The target is 5-carboxymethyl-2-hydroxymuconate isomerase from Neisseriales.

Target sequence: MPHLTLEHNLDLDARSLLLELNRTLIASGHFSADDIKSRAYRADVVCIGEDADIDFVHVTLFLLSGRSTDERRALTAMLLDTLTQRLANRAGRALQMTVDAREMERALYAKAVTGPLA

Starting minibinder sequence: DDEIRRRVEEILRELIREARDDAAAQMYFRYILARVEENGRSESLRQAVRRAMNVLPRDDPDIQRRLREILRLLAMLND

Here is the predicted structure of the unmutated complex.
Amino acid sequence: MPHLTLEHNLDLDARSLLLELNRTLIASGHFSADDIKSRAYRADVVCIGEDADIDFVHVTLFLLSGRSTDERRALTAMLLDTLTQRLANRAGRALQMTVDAREMERALYAKAVTGPLA
Amino acid sequence: DDEIRRRVEEILRELIREARDDAAAQMYFRYILARVEENGRSESLRQAVRRAMNVLPRDDPDIQRRLREILRLLAMLND
Repeated sequence: MPHLTLEHNLDLDARSLLLELNRTLIASGHFSADDIKSRAYRADVVCIGEDADIDFVHVTLFLLSGRSTDERRALTAMLLDTLTQRLANRAGRALQMTVDAREMERALYAKAVTGPLA
Repeated sequence: DDEIRRRVEEILRELIREARDDAAAQMYFRYILARVEENGRSESLRQAVRRAMNVLPRDDPDIQRRLREILRLLAMLND
């Protein structure tokens, strides 16, 4: 049941980028499309070090525990590749892109679904 | 260019089949294959392959050799 957050200060089509990140996970062969829950947050104020002219994008992938470090490393690398392909060559400002993976403890994770059938 | 992409796809499918017991490698090869099937651009695909070479275990010379062959083939694309 992966969750994905996209944090940034860019002016971009966030829905399109979230869909590309979701497709990256689907293409890995280890996630069903219906299980991926992604959302984006745009920061109003950003400071990187002492420089106000650097932009950022940070993706966090939250996974249920049980995957190896090698598997998680492959996933973060694939997501970073998607970010770099989409966001290359932005004019006038440096961009730092990062991806992290975090585990959600399987025994603590709870889910419910309500409403009409899909 | 279609023949080059078809050859790259063939190599990736072989790698996926051979990596049945290596989930990390299989994930990455599947991702690259999907990018090739969606007509990804040569530079984009080569970046993905180079990242895979850096992330996957480097002590498997067969995987590294085949990823280098994919890079060589992708460099022949005119896009």

Nothing here rests on measured binding; all structures and effects are predictions.

## Variant 1

Glu38→Arg, in binder helix 2, leaves predicted affinity essentially unchanged. The glutamate has no stable contact with the target, and the arginine lies near the like charge of target Arg23. The starting design remains the parent sequence, on which the next variant is built.

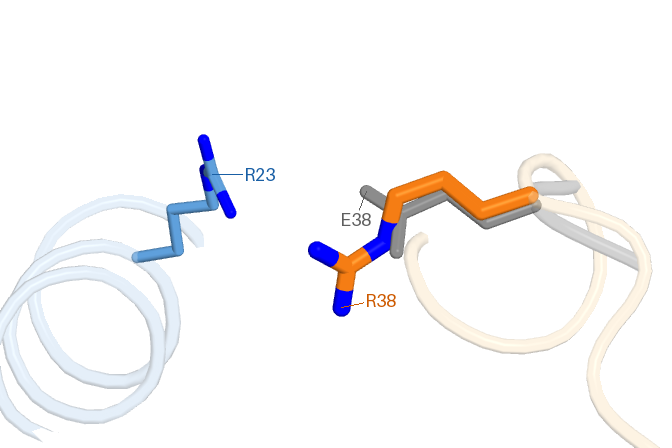
Binder Glu38→Arg beside target Arg23, with the old side chain in gray, the new one in orange and the target residue in blue. Each close-up shows one of several predicted models, with close polar atoms joined by dashes; the text follows the consensus of the predictions, so the two can differ.

## Variant 2

With Ala48→Ser in binder helix 3, the modelled interface improves. Alanine only grazes target Asp81, whereas serine hydrogen-bonds to it, probably because a small hydroxyl group can reach the carboxylate without crowding it. Hydrogen bonds also appear from binder Tyr31 to target Thr82 and from binder Arg51 to target Thr84. Ser48 joins the parent sequence.

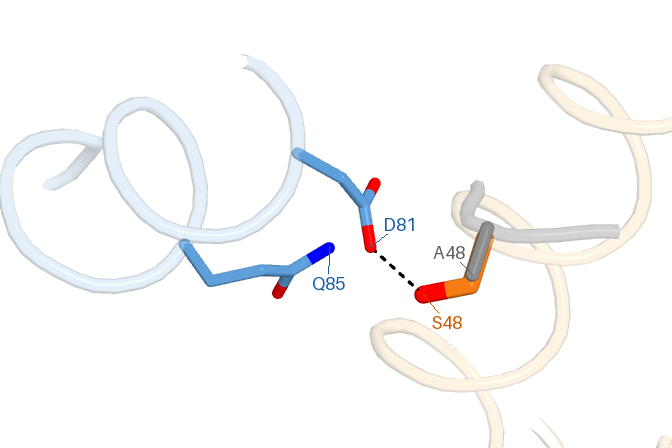
Binder Ala48→Ser with target Asp81 and Gln85.

## Variant 3

The calculation is indifferent to Glu10→Arg in binder helix 1. Neither side chain engages the target, and new packing of binder Arg35 against target Gln85 brings no evident benefit. The change is not retained.

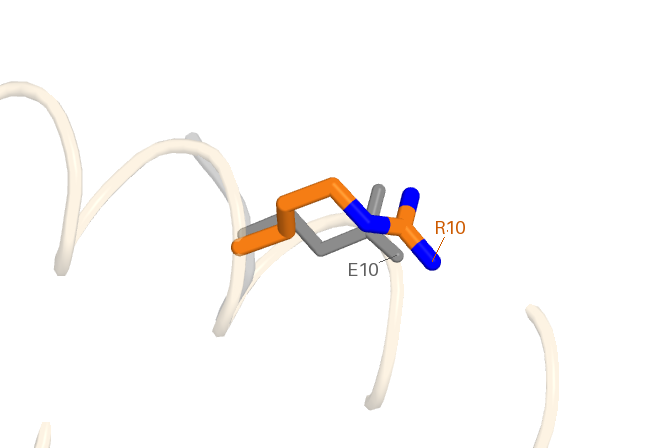
Binder Glu10→Arg, with no target residue near enough to draw.

## Variant 4

Ala24→Ile, in binder helix 2, sharply decreases predicted affinity. Alanine rests against target Asp70, and isoleucine reaches Glu71 as well. However, binder Ala23 loses target Glu71, while binder Met27 loses target Ser28 and Met78. New packing of Met27 against target Ala74 and binder Ser44 against target Gln85 does not compensate. The branched side chain may be too bulky to let the helix settle, and Ala24 stays.

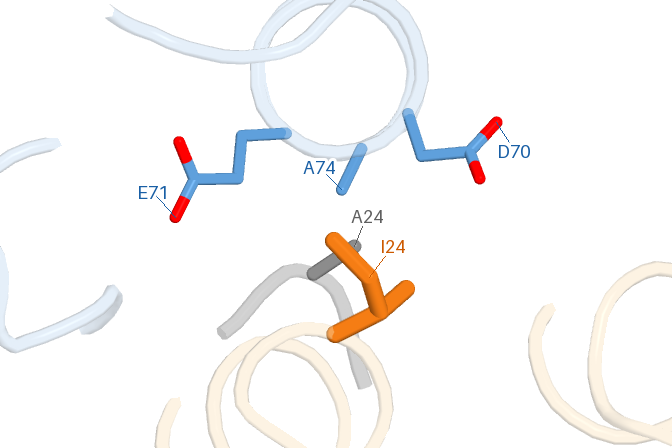
Binder Ala24→Ile with target Asp70, Glu71 and Ala74.

## Variant 5

A binder combining Ala23→Ser and Tyr28→Phe in helix 2 with Ser44→Asp in helix 3 is expected to bind more strongly. Ser23 keeps alanine's packing against target Glu71 and adds a hydrogen bond to it. Phe28 extends the ring's contact from target Ala77 and Met78 to Ala74, a nonpolar patch that plausibly suits a ring without a hydroxyl. Asp44 retains the backbone hydrogen bond to target Gln85 but trades serine's side-chain bond for packing.

Target Gln85 also gains hydrogen bonds with binder Arg35 and Ser48 and loses that with binder Gln47, while Arg35 gives up its salt bridge to target Asp81. All three changes enter the parent sequence, although none can be credited individually.

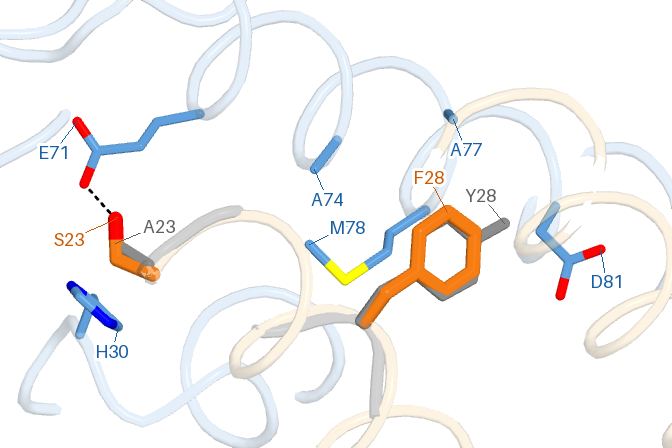
Binder Tyr28→Phe and Ala23→Ser with target His30, Glu71, Ala74, Ala77, Met78 and Asp81.

## Variant 6

Gln26→Val and Phe29→Ile in binder helix 2, with Leu74→Ile in helix 4, have no appreciable effect on predicted affinity. None of these positions holds a steady target contact before or after, although binder Tyr31 gains packing against target Ala27. The parent sequence stands.

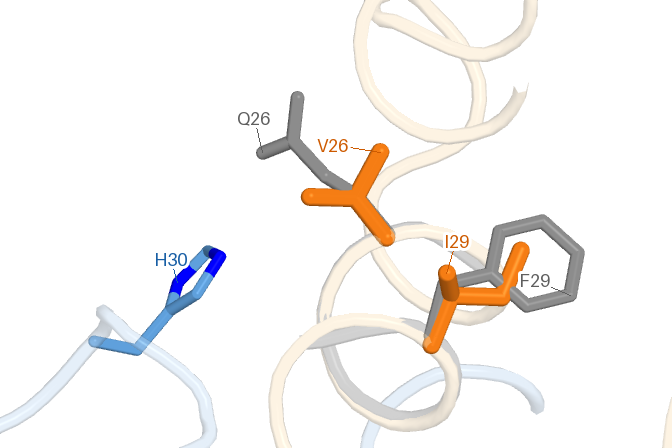
Binder Gln26→Val and Phe29→Ile with target His30.

## Variant 7

Asp1→Asn is neither favored nor disfavored by the calculation. It removes a negative charge from the binder's N-terminal loop, where neither residue engages the target, and is not kept.

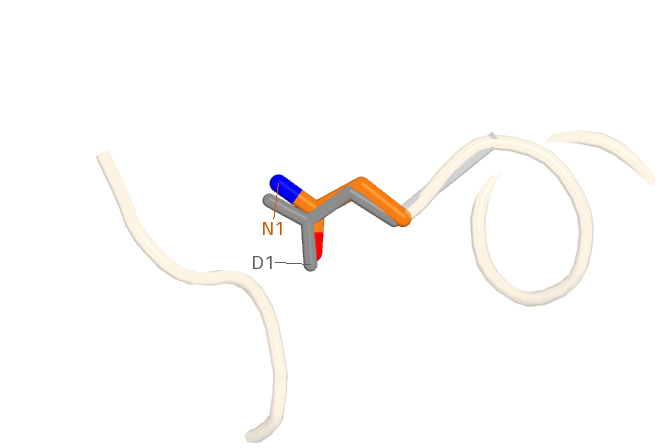
Binder Asp1→Asn, with no target residue within drawing range.

## Variant 8

Glu38→Arg, now in helix 2 of the updated parent sequence, again leaves predicted affinity about level. Unlike glutamate, the arginine lies against target Arg23, but repulsion between the positive charges may offset that packing. Binder Glu38 is retained.

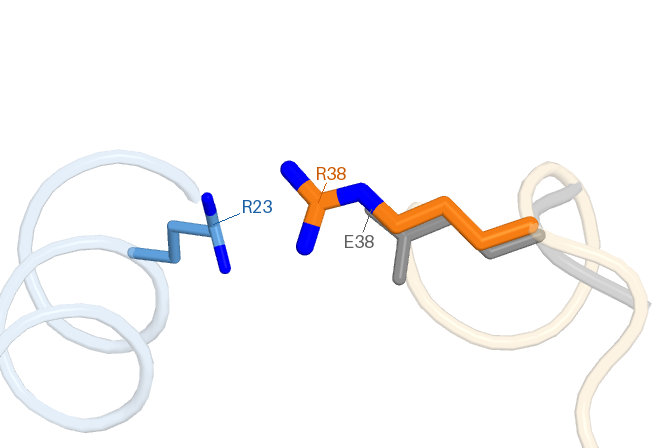
Binder Glu38→Arg with target Arg23.

## Variant 9

When Arg35→Leu and Glu38→Arg in binder helix 2 accompany Arg41→Pro in the following loop, the modelled interface deteriorates. Leu35 cannot make arginine's hydrogen bond to target Gln85 and only brushes target Asp81. Arg38 sits against the like-charged target Arg23, and position 41 stays out of the interface.

Because Glu38→Arg alone is neutral, the lost hydrogen bond or proline's constraint on the loop is the likelier cause. The changes are discarded.

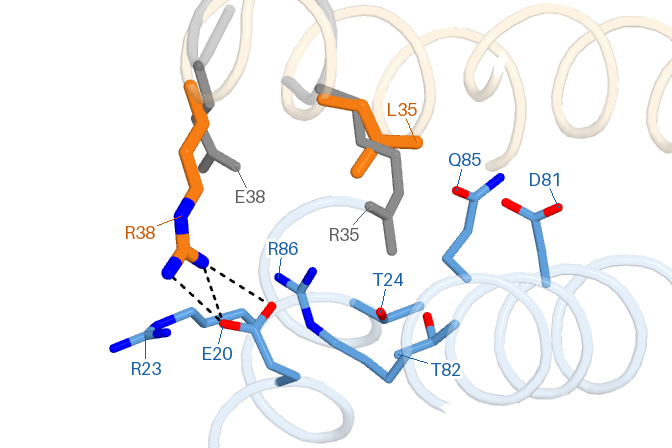
Binder Arg35→Leu and Glu38→Arg with nearby target residues, including Arg23, Asp81 and Gln85.

## Variant 10

Gln26→Val and Glu38→Arg in binder helix 2, plus Asp59→Gly in a loop, give a design expected to bind about as well as the parent sequence. Positions 26 and 59 form no lasting target contact in either design, and Arg38 again approaches the positive charge of target Arg23. None is carried forward.

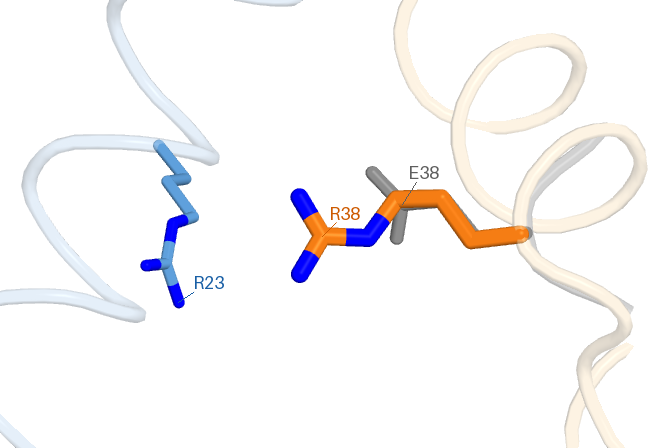
Binder Glu38→Arg next to target Arg23.

## Variant 11

The combination of Ala24→Gln, Ala34→Leu and Arg35→Lys, all in binder helix 2, is disfavored by the calculation. Gln24 stays against target Asp70 and hydrogen-bonds to its backbone, but loses target Glu71. Leu34 makes fuller contact with target Ala27 than alanine does, and Lys35 preserves the hydrogen bond to target Gln85.

Elsewhere, binder Arg30 loses target Ser28 and binder Val55 loses target Ala77. Added bulk at positions 24 and 34 may shift the binder, though the effects cannot be separated. The parent sequence is kept.

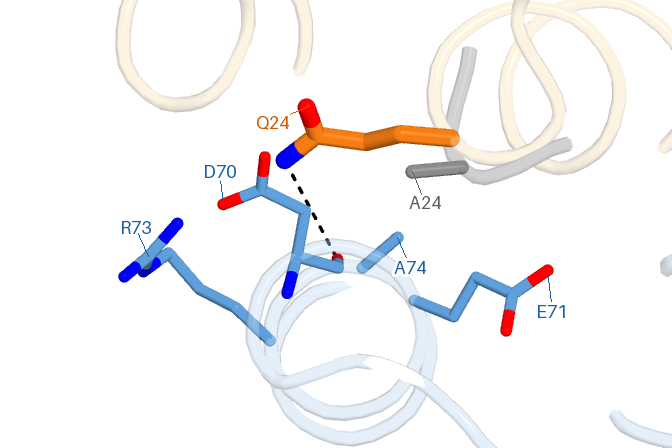
Binder Ala24→Gln with target Asp70, Glu71, Arg73 and Ala74.

## Variant 12

With Phe28→Val and Arg30→Trp in binder helix 2 and Arg51→Phe in helix 3, predicted affinity decreases steeply. Valine scarcely reaches target Ala74 and Met78 and loses Ala77, all of which the ring covers. Trp30 meets target Ser28 as arginine does. Phe51 lies against target Ala77, Met78 and Asp81, but forfeits the Leu80 contact and the Asp81 salt bridge. Binder Val55 also loses target Arg73.

Poorer nonpolar packing and the missing charge pair are both plausible causes. No change is adopted.

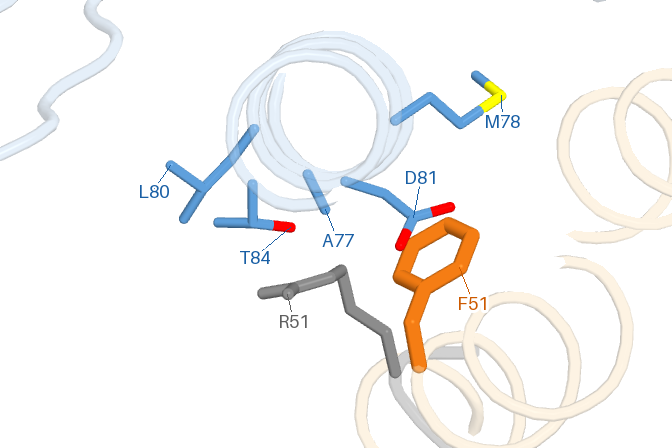
Binder Arg51→Phe with target Ala77, Met78, Leu80, Asp81 and Thr84.

## Variant 13

Ala24→Ile and Tyr31→Trp in binder helix 2, together with Arg51→Lys in helix 3, are strongly disfavored by the calculation. The binder cannot be placed reliably, so no new contacts are available to explain the result. In the parent sequence, Tyr31 hydrogen-bonds to target Asp81 and Thr82, and Arg51 pairs with Asp81. These interactions may suffer, but Ala24→Ile is already very damaging alone. The variant is set aside.

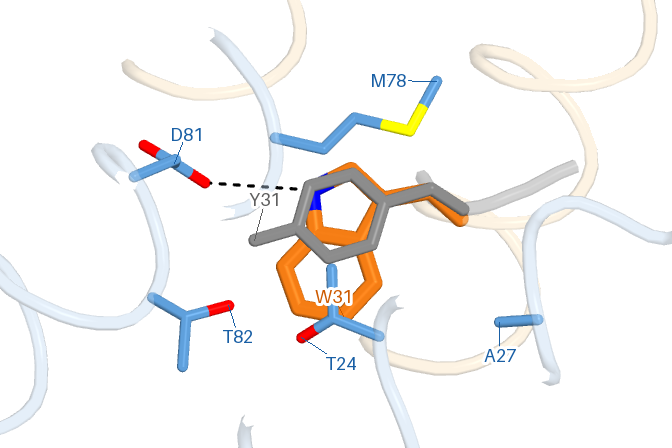
Binder Tyr31→Trp with target Thr24, Ala27, Met78, Asp81 and Thr82.

## Variant 14

A design carrying Ala24→Ser and Tyr31→Gln in helix 2 and Ser48→Asp in helix 3 is expected to be a much weaker binder. Its placement is too uncertain to assign contacts. Judging from the parent sequence, Gln31 removes a ring that lies against target Thr24, Met78 and Asp81, while Asp48 would confront Asp81 with a like charge in place of a hydrogen bond. Either could contribute, as could Ser24, and none is retained.

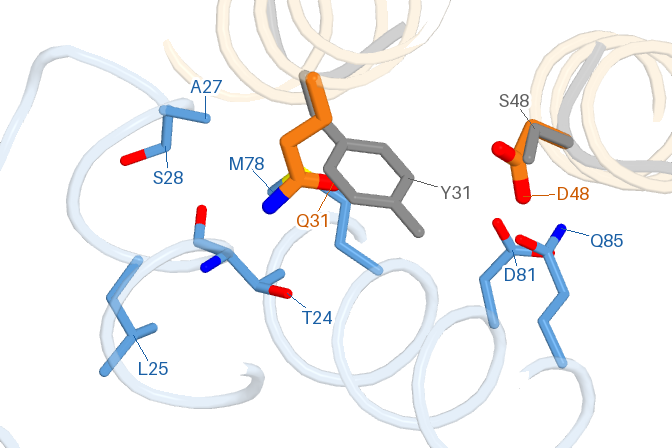
Binder Tyr31→Gln and Ser48→Asp, overlaid on the pose of the parent sequence, with target residues including Thr24, Met78, Asp81 and Gln85.

## Variant 15

Ser23→Ala, Phe28→Tyr and Arg35→Phe, in binder helix 2, make the modelled interface deteriorate markedly. Ala23 and Phe35 touch target Glu71 and Gln85, respectively, but lack the former hydrogen bonds. Tyr28 keeps the ring's packing and adds a hydrogen bond to target Asp81. Binder Met27 loses target Met78, and binder Tyr31 no longer bonds to target Thr82.

These losses appear to outweigh the new bond, but the two reversions cannot be judged apart from Phe35. The parent sequence is unchanged.

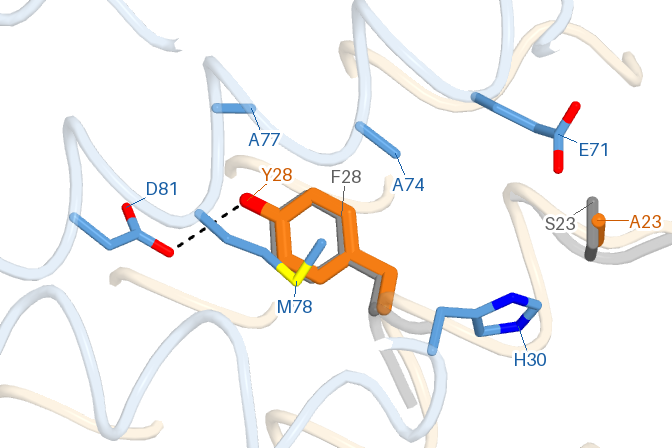
Binder Phe28→Tyr and Ser23→Ala with target His30, Glu71, Ala74, Ala77, Met78 and Asp81.

## Variant 16

Met27→Phe, in binder helix 2, decreases predicted affinity. Both side chains contact target Ser28, His30, Glu71, Leu75 and Met78, so the contacts do not explain the difference. Flexible methionine may fit this site better than a rigid ring, and it is kept.

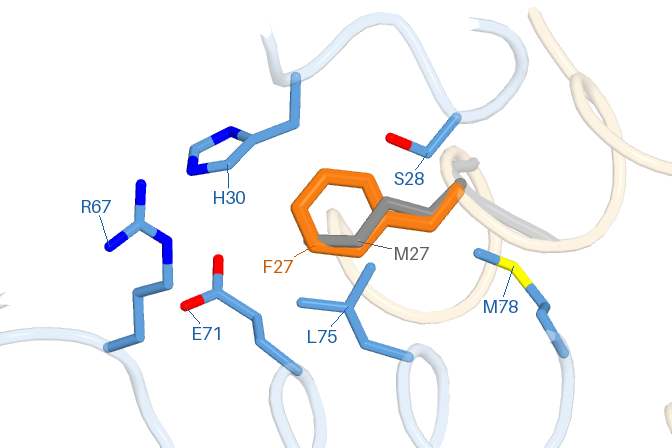
Binder Met27→Phe with target Ser28, His30, Arg67, Glu71, Leu75 and Met78.

## Variant 17

With Gln26→Leu in helix 2 and Arg51→Glu and Val55→Ser in helix 3, the design is expected to be a far weaker binder. Position 26 remains outside the interface. Glu51 keeps only target Ala77, losing the packing against Leu80 and Asp81 along with the salt bridge. Ser55 loses target Arg73 and hardly meets Ala77.

Charge reversal near Asp81 and reduced packing probably outweigh a new hydrogen bond from binder Ser23 to target His30. The changes are dropped.

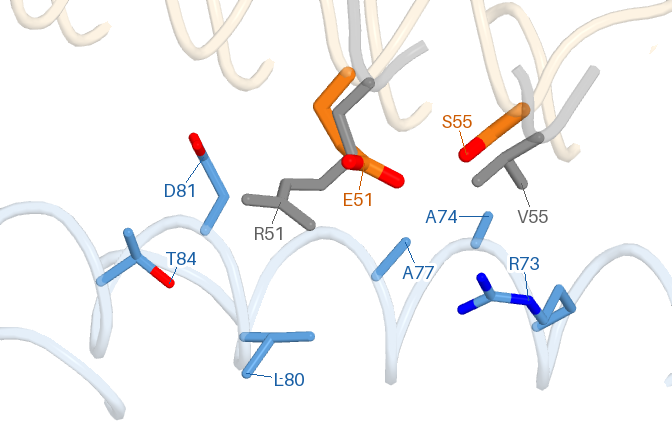
Binder Arg51→Glu and Val55→Ser with target Arg73, Ala74, Ala77, Leu80, Asp81 and Thr84.

## Final design

The best design overall is variant 5, which carries Ala23→Ser, Tyr28→Phe, Ser44→Asp and Ala48→Ser. It has a confidently modelled interface and is expected to be a much stronger binder than the starting design.

Final sequence: DDEIRRRVEEILRELIREARDDSAAQMFFRYILARVEENGRSEDLRQSVRRAMNVLPRDDPDIQRRLREILRLLAMLND

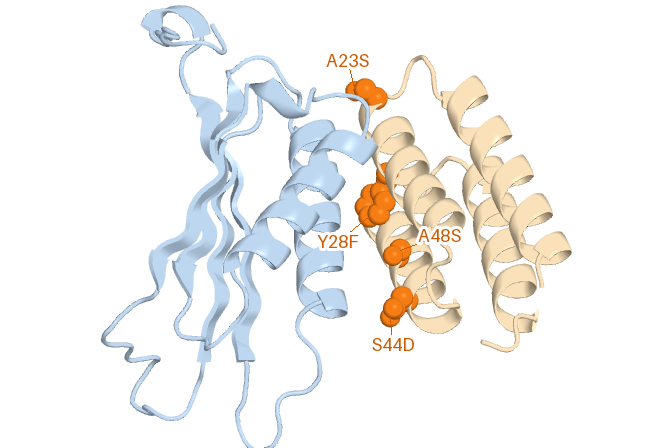
The final complex, with the target in pale blue, the binder in pale orange and side chains that differ from the start as orange spheres.

## What the predictions favor

The predictions favor an interface carried by binder helices 2 and 3, with nonpolar packing around target Met78. This comes from a flexible hydrophobic residue at binder position 27, phenylalanine at 28 over target Ala74 and Ala77, and tyrosine at 31, which also hydrogen-bonds to target Asp81 and Thr82. Binder Arg30 and Val55 extend the packing, and position 24, against target Asp70 and Glu71, is best left as alanine.

Polar partners surround this core. Target Asp81 is matched by a small hydroxyl at binder position 48, the only change favored in isolation, and by a positive arginine at 51. Binder Ser23 hydrogen-bonds to target Glu71, while binder Arg35, Asp44 and Ser48 engage target Gln85.

Single changes argue against branched bulk at binder position 24 and phenylalanine at 27. Combined changes argue, less conclusively, against acidic residues at 48 or 51, loss of the ring at 28, and replacement of Tyr31, Arg35, Arg51 or Val55. Arginine at 38 and the changes tried away from the interface offer no predicted gain.